Biochemist: The target is N-(5'-phosphoribosyl)anthranilate isomerase from Rhodobacterales.

Target sequence: MTQLRPVTANDQWLNQIFAAKSVQTGGVVRRQVEDVDRKIGRAALELEVRRRGFHLVEAGGQYIVICTRAPLRVLV

Starting nanobody, numbered sequentially along the chain: QVQLVESGGGLAQAGGSLRLSCAASGRISSSYDMAWFRQPPGKEREFVAAGLWDYDRTYYADSVKGRFTISRDNAKNTVYLQMNSLKPEDTAVYYCAALPPGASIFSYPENYWGQGTQVTVSS

Structure prediction before any mutation:
Amino acid sequence: MTQLRPVTANDQWLNQIFAAKSVQTGGVVRRQVEDVDRKIGRAALELEVRRRGFHLVEAGGQYIVICTRAPLRVLV
Amino acid sequence: QVQLVESGGGLAQAGGSLRLSCAASGRISSSYDMAWFRQPPGKEREFVAAGLWDYDRTYYADSVKGRFTISRDNAKNTVYLQMNSLKPEDTAVYYCAALPPGASIFSYPENYWGQGTQVTVSS
Repeated sequence: MTQLRPVTANDQWLNQIFAAKSVQTGGVVRRQVEDVDRKIGRAALELEVRRRGFHLVEAGGQYIVICTRAPLRVLV
Repeated sequence: QVQLVESGGGLAQAGGSLRLSCAASGRISSSYDMAWFRQPPGKEREFVAAGLWDYDRTYYADSVKGRFTISRDNAKNTVYLQMNSLKPEDTAVYYCAALPPGASIFSYPENYWGQGTQVTVSS
């Protein structure tokens, strides 16, 4: 039996986060907390960000992925 | 080639417990993270729990946090999912996954998957 698994809508949605040009250029990706929690859950996003060595913050109803492995310094 | 075999599924009553095992065969690098997913009836496969190579980092979906515990026995090349306080909503086929370095947790073609084990929780 062939075990080819179709790409789900949730997989496509998450892949767009990490296929974004900002990820390739060390930028920032923002997504609504409600969308993330409904589509994949916070823990899955945390895991994905951790595996990439990036940073994840939550502010103003958004998850914010800072796409660099450089240390994060919070100034304020 | 990596093969993953889940076991320990079955029927449980609400409030009960089950322990799932995932035995890996072949060469799994110690750098592979391990995860559990589940597919409830009529729904897409969803993330349940993961253990990162760095042994003190675990991640849980909110729906299972505090009830499920992922653990790993590297000598046996086996990952476990202890499932306590089971609810009918936990009914699903549970899949073990091995996540190669650099692969997205949601990139099903790059990950290694087991065949799945059925967990059914009756009220």

Structural biologist: All structures and binding outcomes here are computed estimates, and none has been measured.

Biochemist: What happens with P100R in the binder's CDR3, where the proline's backbone hydrogen-bonds to target R51?

Structural biologist: It is predicted to be beneficial, so it is carried forward. Arginine keeps the same backbone bond, while binder S104 loses a hydrogen bond to target E48. These contacts don't explain the gain.

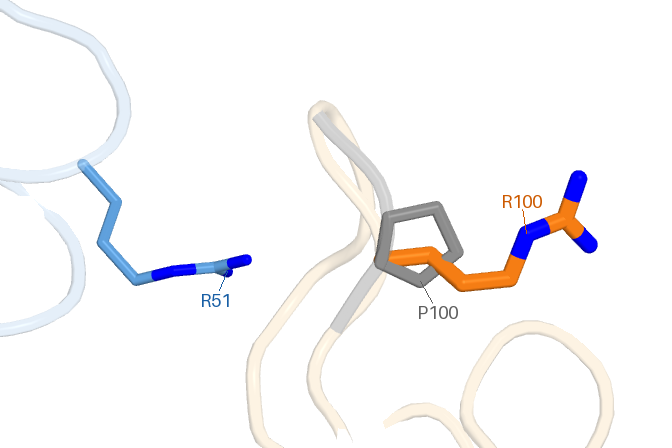
P100R beside target R51, with the old side chain gray, the new one orange and target residues blue. Here and below, any dashes link polar atoms that lie close in one sampled model; the description keeps to bonds found in a majority of the models.

Biochemist: How about S104N with P109S, both in CDR3? The serine only grazes target D11, L14, N15, E48 and R52, and the proline has no steady contact.

Structural biologist: The pair is predicted to be beneficial, and both mutations join the best design so far. Binder N104 hydrogen-bonds to target N15 and to the side chain and backbone of D11, and rests against L14. S109 makes no lasting contact. An amide reaches farther than serine's hydroxyl and both donates and accepts hydrogen bonds, which plausibly helps, though neither mutation is tested alone.

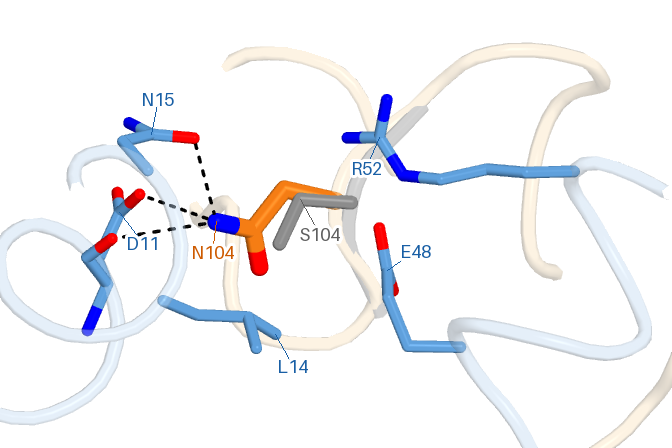
S104N among target D11, L14, N15, E48 and R52.

Biochemist: Suppose N104S, at that hydrogen-bonding site, comes with I105L. The isoleucine lies against target A44 and L47, and its backbone bonds to E48.

Structural biologist: That is predicted to be strongly deleterious. Leucine preserves those contacts, but serine holds only target N15, and binder F106 loses touch with target N10. Giving up the bonds to D11 is a likely cost, although leucine's different branching may contribute.

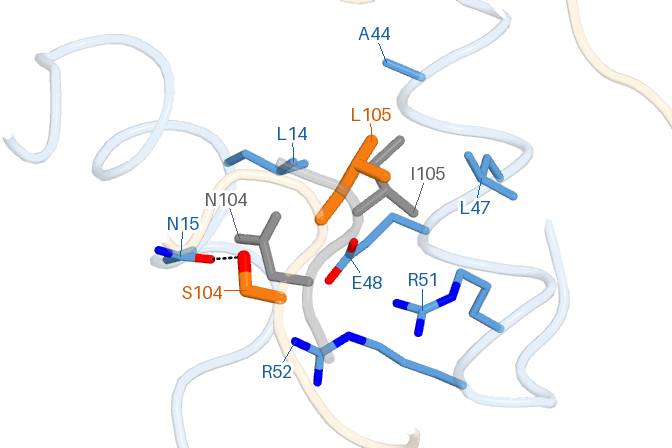
N104S and I105L with target L14, N15, A44, L47 and E48.

Biochemist: In CDR2, binder R57 sits against target R50, positive charge beside positive charge. What does R57M do?

Structural biologist: The predicted effect is neutral, and the best design so far keeps R57. Methionine still leans on target R50, without the like charge. Perhaps the repulsion is weak because water screens it.

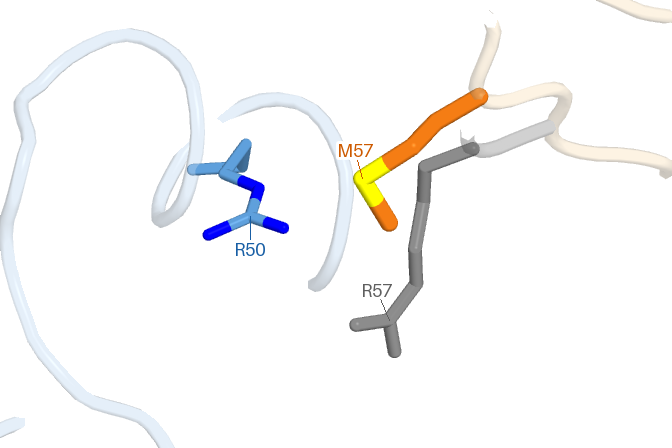
R57M next to target R50.

Biochemist: What about L99D with N104R in CDR3? The leucine rests on target R51, and the asparagine engages D11, L14 and N15.

Structural biologist: Together they are predicted to be severely deleterious. No reliable binding pose emerges, so the new contacts are unknown. Both new charges look complementary to nearby target residues, but aspartate gives up nonpolar surface and arginine may be too long for the site.

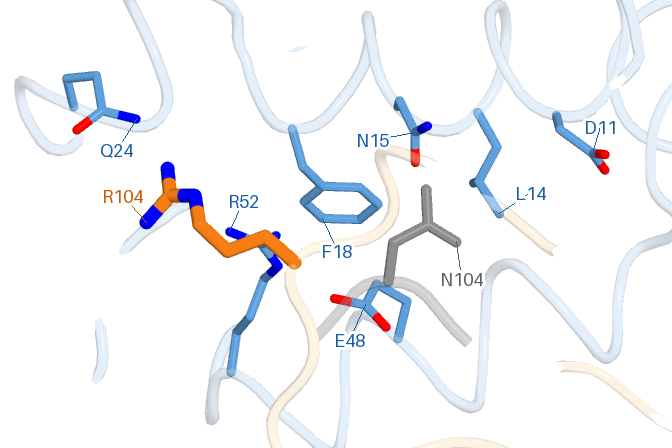
N104R near target D11, L14, N15 and E48.

Biochemist: Binder F106, also in CDR3, nestles among target N10, D11, L14, I40 and A44. How does F106Y fare?

Structural biologist: The mutation is predicted to be deleterious. Tyrosine keeps the other contacts but loses target A44, and binder N104 loses its bond to the target's D11 backbone. The added hydroxyl probably suits this partly nonpolar pocket poorly and shifts the loop.

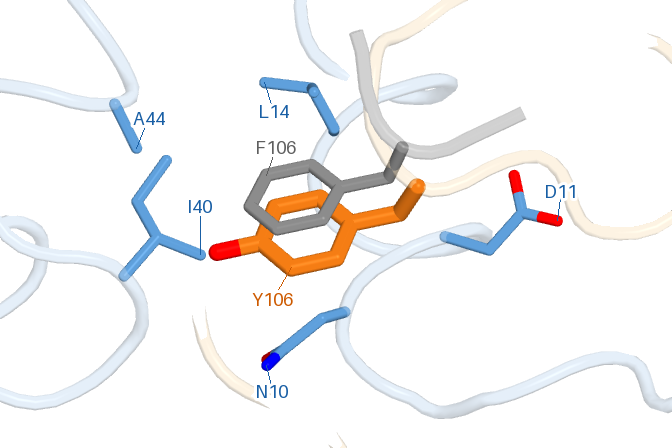
F106Y with target N10, D11, L14, I40 and A44.

Biochemist: And F106M in that pocket, combined with D33E in CDR1, where the aspartate forms a salt bridge with target R51?

Structural biologist: A strongly deleterious effect is predicted. Glutamate retains the salt bridge and also presses against R51. Methionine misses target L14 and A44, and binder N104 again loses its bond to the D11 backbone. A flexible chain may fill the pocket less well than a flat ring, though the longer acid could share the blame.

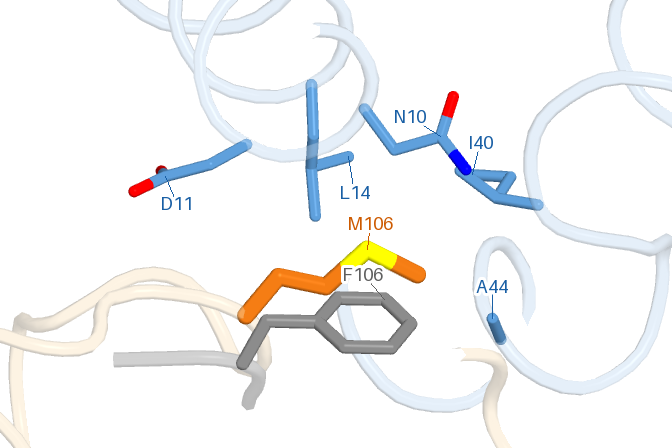
F106M with target N10, D11, L14, I40 and A44.

Biochemist: What if L99F, at the contact with target R51, accompanies F106E in the phenylalanine's pocket?

Structural biologist: This mutant is predicted to be highly deleterious, and its placement on the target is uncertain. Putting a negative charge beside target D11 and the hydrophobic L14 and I40 is probably costly. The larger ring at binder position 99 can't be judged separately.

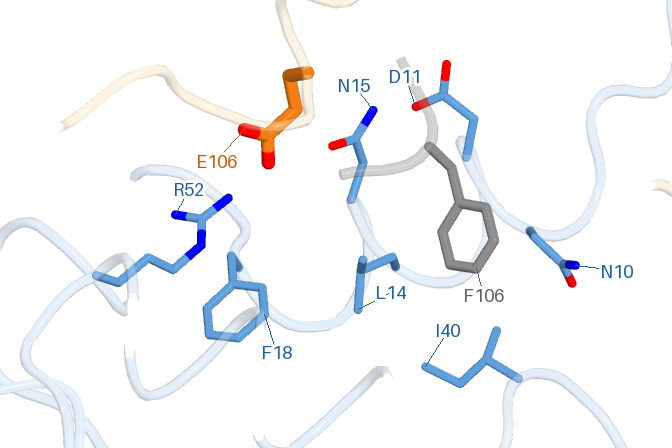
F106E overlaid on the earlier design's pose, near target D11, L14 and I40.

Biochemist: How does F106N do with S107Y? The ring occupies that same pocket, while the neighboring CDR3 serine just brushes target D11.

Structural biologist: The combination is predicted to be very deleterious, with no trustworthy pose. Asparagine is small and polar, so it would probably leave target L14 and I40 poorly covered. Tyrosine's added bulk may do harm as well.

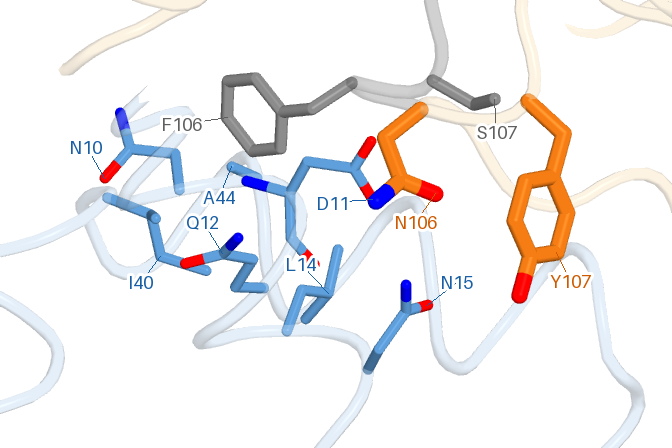
F106N and S107Y overlaid on the earlier design's pose, near target D11, L14, N15 and I40.

Biochemist: What about F106L alone, a hydrophobic replacement for the ring that spans target N10, D11, L14, I40 and A44?

Structural biologist: It is predicted to be deleterious. Leucine no longer reaches target I40 or A44, and binder N104 loses its bond to the D11 backbone. Binder framework residue E44 gains contacts with target T8 and N10, but they don't make up the difference. The pocket seems to need size and shape as well as hydrophobicity.

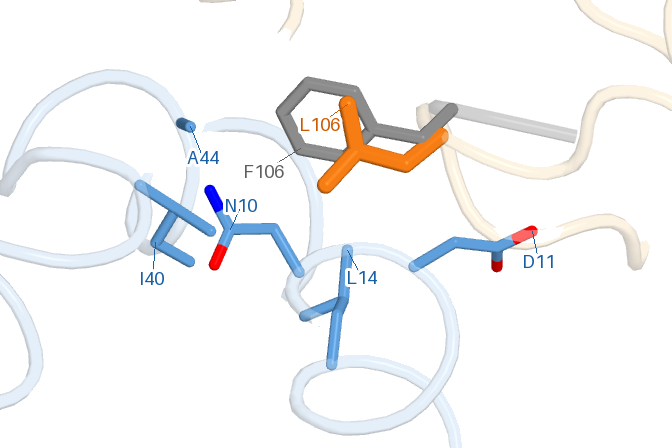
F106L with target N10, D11, L14, I40 and A44.

Biochemist: And S107Y by itself, replacing the serine that skims target D11?

Structural biologist: The prediction is strongly deleterious. Tyrosine only glances off target N15, while binder N104 loses a hydrogen bond to target D11. The large ring may disturb the loop, so even a residue with little contact can matter. It could also account for much of the loss seen alongside F106N.

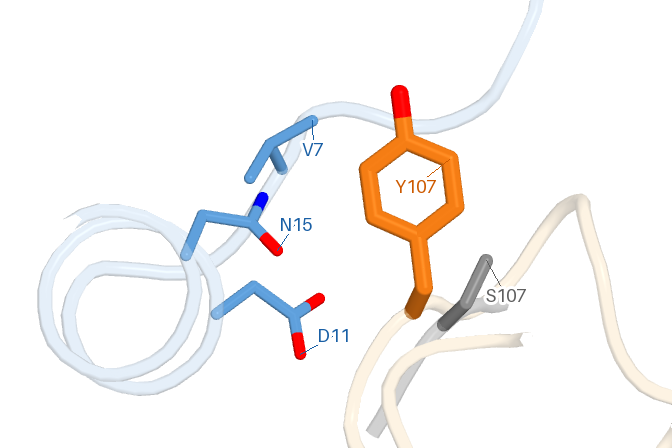
S107Y near target V7, D11 and N15.

Biochemist: What comes of Y59I in CDR2 with L99M? The tyrosine covers target E46, L47 and R50, and the leucine meets R51.

Structural biologist: They are predicted to be severely deleterious. Isoleucine keeps the tyrosine's partners and adds target A43, and methionine touches L47 as well as R51. However, binder N104 loses its bond to the target's D11 backbone. The binder may sit slightly differently, but the contacts don't explain so large a drop.

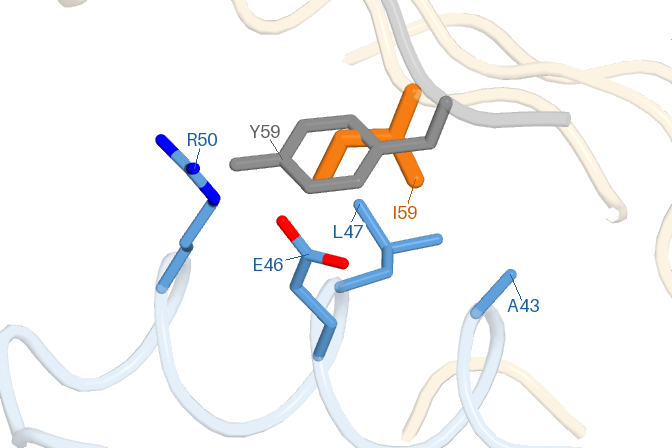
Y59I with target A43, E46, L47 and R50.

Biochemist: Binder A50 in CDR2 touches target L47, and N104 bonds to target D11 and N15. What happens with A50M and N104K?

Structural biologist: That mutant is predicted to be highly deleterious, and no dependable pose is found. Methionine may crowd a space that suits alanine, and lysine cannot copy an amide's pattern of donating and accepting hydrogen bonds. Either could be responsible.

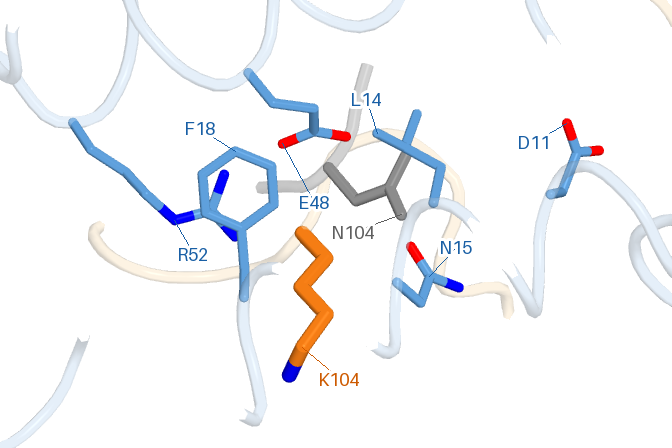
N104K near target D11, L14, N15 and E48.

Biochemist: How about N104S, at the D11 and N15 site, with I105P, where isoleucine meets target A44 and L47 and bonds to E48 through its backbone?

Structural biologist: The effect is predicted to be strongly deleterious. Serine bonds to target E48 instead of D11 and N15. Proline touches L47, E48 and R51 but loses A44 and the backbone bond, as expected for a residue with no backbone NH. Binder F106 also slips off target N10 and I40, suggesting that these neighboring loop residues position one another.

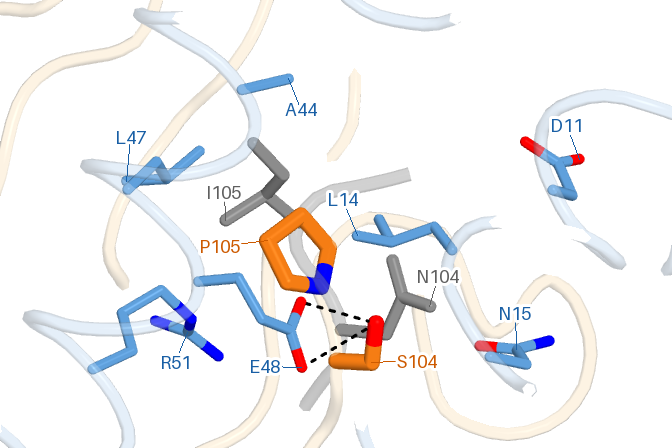
N104S and I105P with target D11, N15, A44, L47, E48 and R51.

Biochemist: What of D33I with I105R? The aspartate pairs with target R51, and the isoleucine sits on A44 and L47 beside E48.

Structural biologist: A severely deleterious result is predicted, without a credible pose. Isoleucine cannot form the salt bridge, and arginine brings charge to a nonpolar patch near target R51. Both are plausible causes.

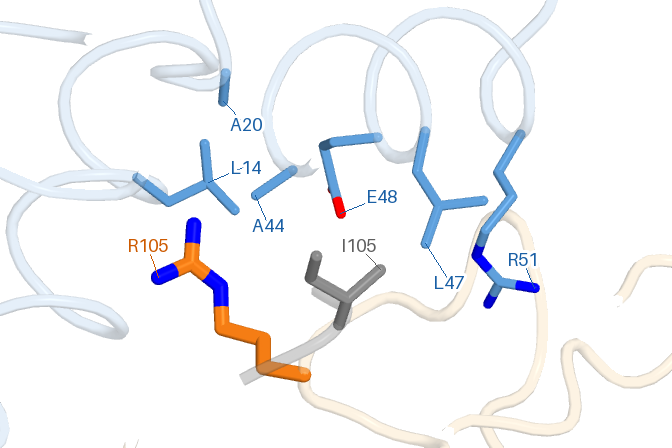
I105R overlaid on the earlier design's pose, near target A44, L47, E48 and R51.

Biochemist: What about Y55G in CDR2 with Y108R in CDR3? The first tyrosine has no steady contact, and the second only grazes target D11.

Structural biologist: This pair is predicted to be beneficial, and both mutations enter the best design so far. Glycine makes no lasting contact, arginine still only brushes target D11, and binder N104 now also packs against D11. A positive charge near that acid, or a freer CDR2, might help, but the contacts don't settle the cause.

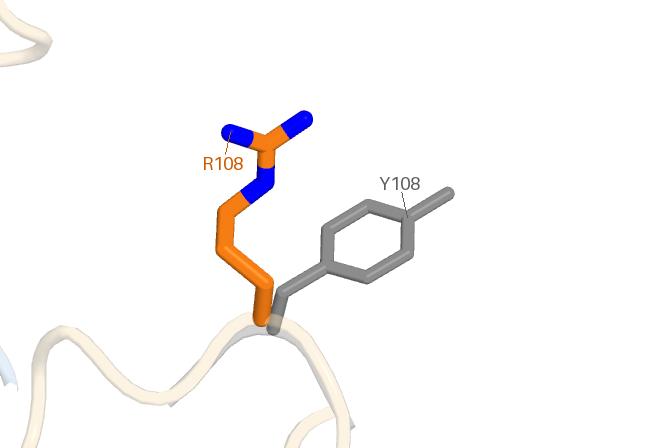
Y108R, with no target residue close enough to be drawn.

Biochemist: From there, how do L99W and N104Y fare? The leucine lies on target R51, and the asparagine engages D11, L14 and N15.

Structural biologist: They are predicted to be very deleterious, and the pose is unreliable. Either large ring could crowd the interface, and tyrosine is unlikely to reproduce the compact amide's hydrogen bonds.

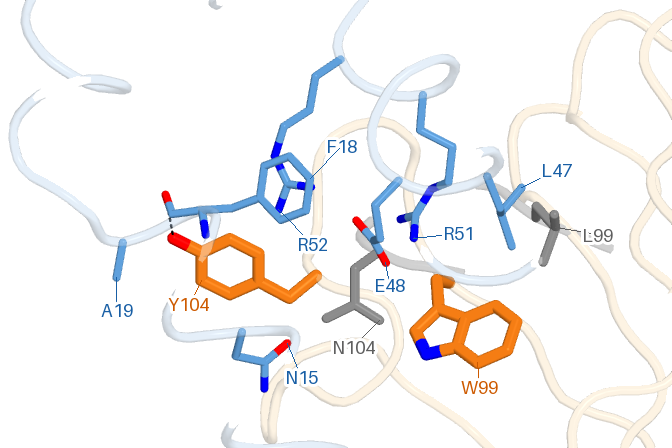
L99W and N104Y near target N15, L47, E48 and R51.

Biochemist: And P101Y with F106L? That CDR3 proline lightly touches target R51, and the phenylalanine fills its pocket by L14, I40 and A44.

Structural biologist: The mutant is predicted to be strongly deleterious, with no well-defined pose. F106L alone has a smaller predicted cost, so losing proline's rigidity or adding tyrosine's bulk may worsen matters, although the two comparisons start from different designs.

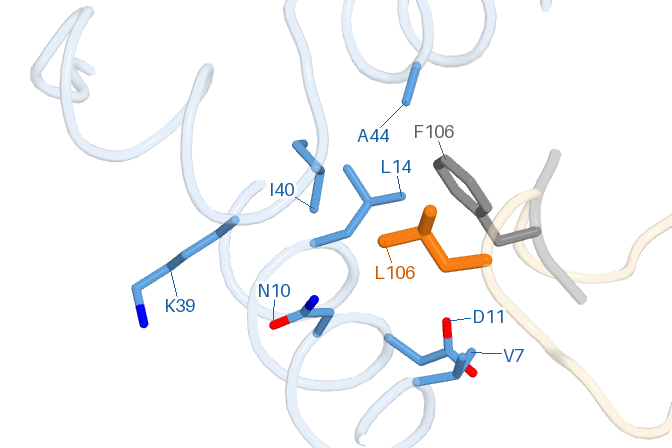
F106L near target N10, D11, L14, I40 and A44.

Biochemist: What happens with D33Q and N104Q, at the salt bridge to target R51 and the hydrogen bonds to D11 and N15?

Structural biologist: These are predicted to be highly deleterious, and the binder cannot be placed reliably. D33Q removes the charge that pairs with R51, while N104Q keeps the amide but extends it by a carbon, possibly overshooting its partners. Their separate effects are unknown.

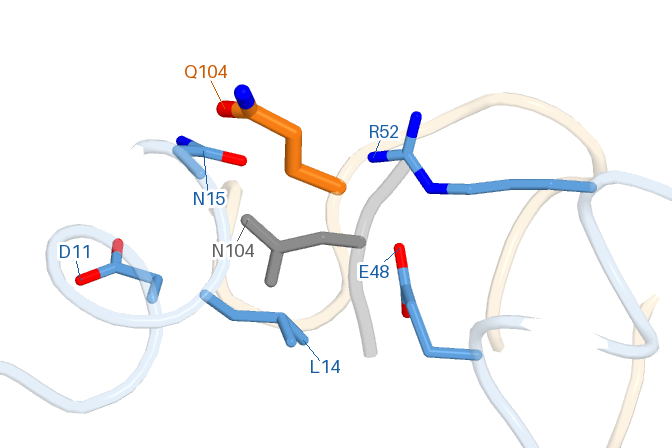
N104Q overlaid on the earlier design's pose, near target D11, L14 and N15.

Biochemist: Which design comes out best overall?

Structural biologist: The one carrying Y55G, P100R, S104N, Y108R and P109S. It is predicted to bind far better than the starting nanobody, and its modelled interface is well defined.

Its sequence is: QVQLVESGGGLAQAGGSLRLSCAASGRISSSYDMAWFRQPPGKEREFVAAGLWDGDRTYYADSVKGRFTISRDNAKNTVYLQMNSLKPEDTAVYYCAALRPGANIFSRSENYWGQGTQVTVSS

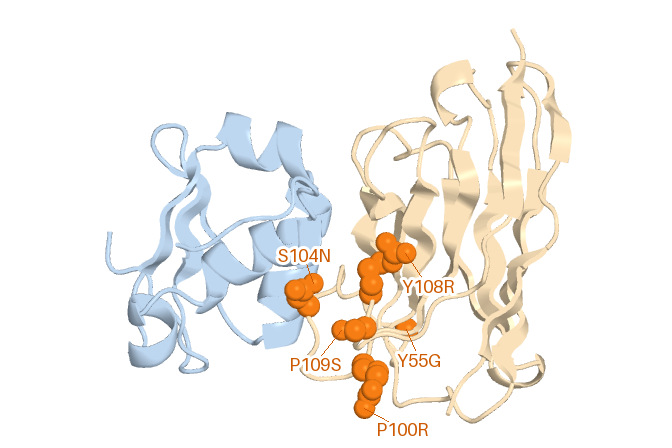
The whole final complex, with the target pale blue, the binder pale orange and side chains that differ from the start as orange spheres.

Biochemist: So what does this target want from a binder?

Structural biologist: The predictions favor a CDR3 that fits closely against the target's helices. Binder position 104 does best with asparagine, bonding to target D11 and N15. At 105, isoleucine covers target A44 and L47 while its backbone bonds to E48. Position 106 prefers phenylalanine, whose nonpolar ring reaches target L14, I40 and A44 together.

Around that core, binder F47, A50, L52 and Y59 provide nonpolar or aromatic surface along the helix bearing target L47 and R50. Target R51 is held by the acidic binder D33, by L99 and by the backbones of R100 and A103. Binder E44 and R45 add polar contacts with target N10, and E44 pairs with target K39.

The predictions argue against tyrosine or leucine at binder position 106 and a bulky ring at 107. Every mutant that replaces N104 or changes D33, L99 or I105 also fares badly, though these all carry paired mutations, so individual blame is uncertain. Apart from S104N, the mutations carried forward lie where side chains have little or no target contact, so the predictions favor preserving the core and exploring its edges.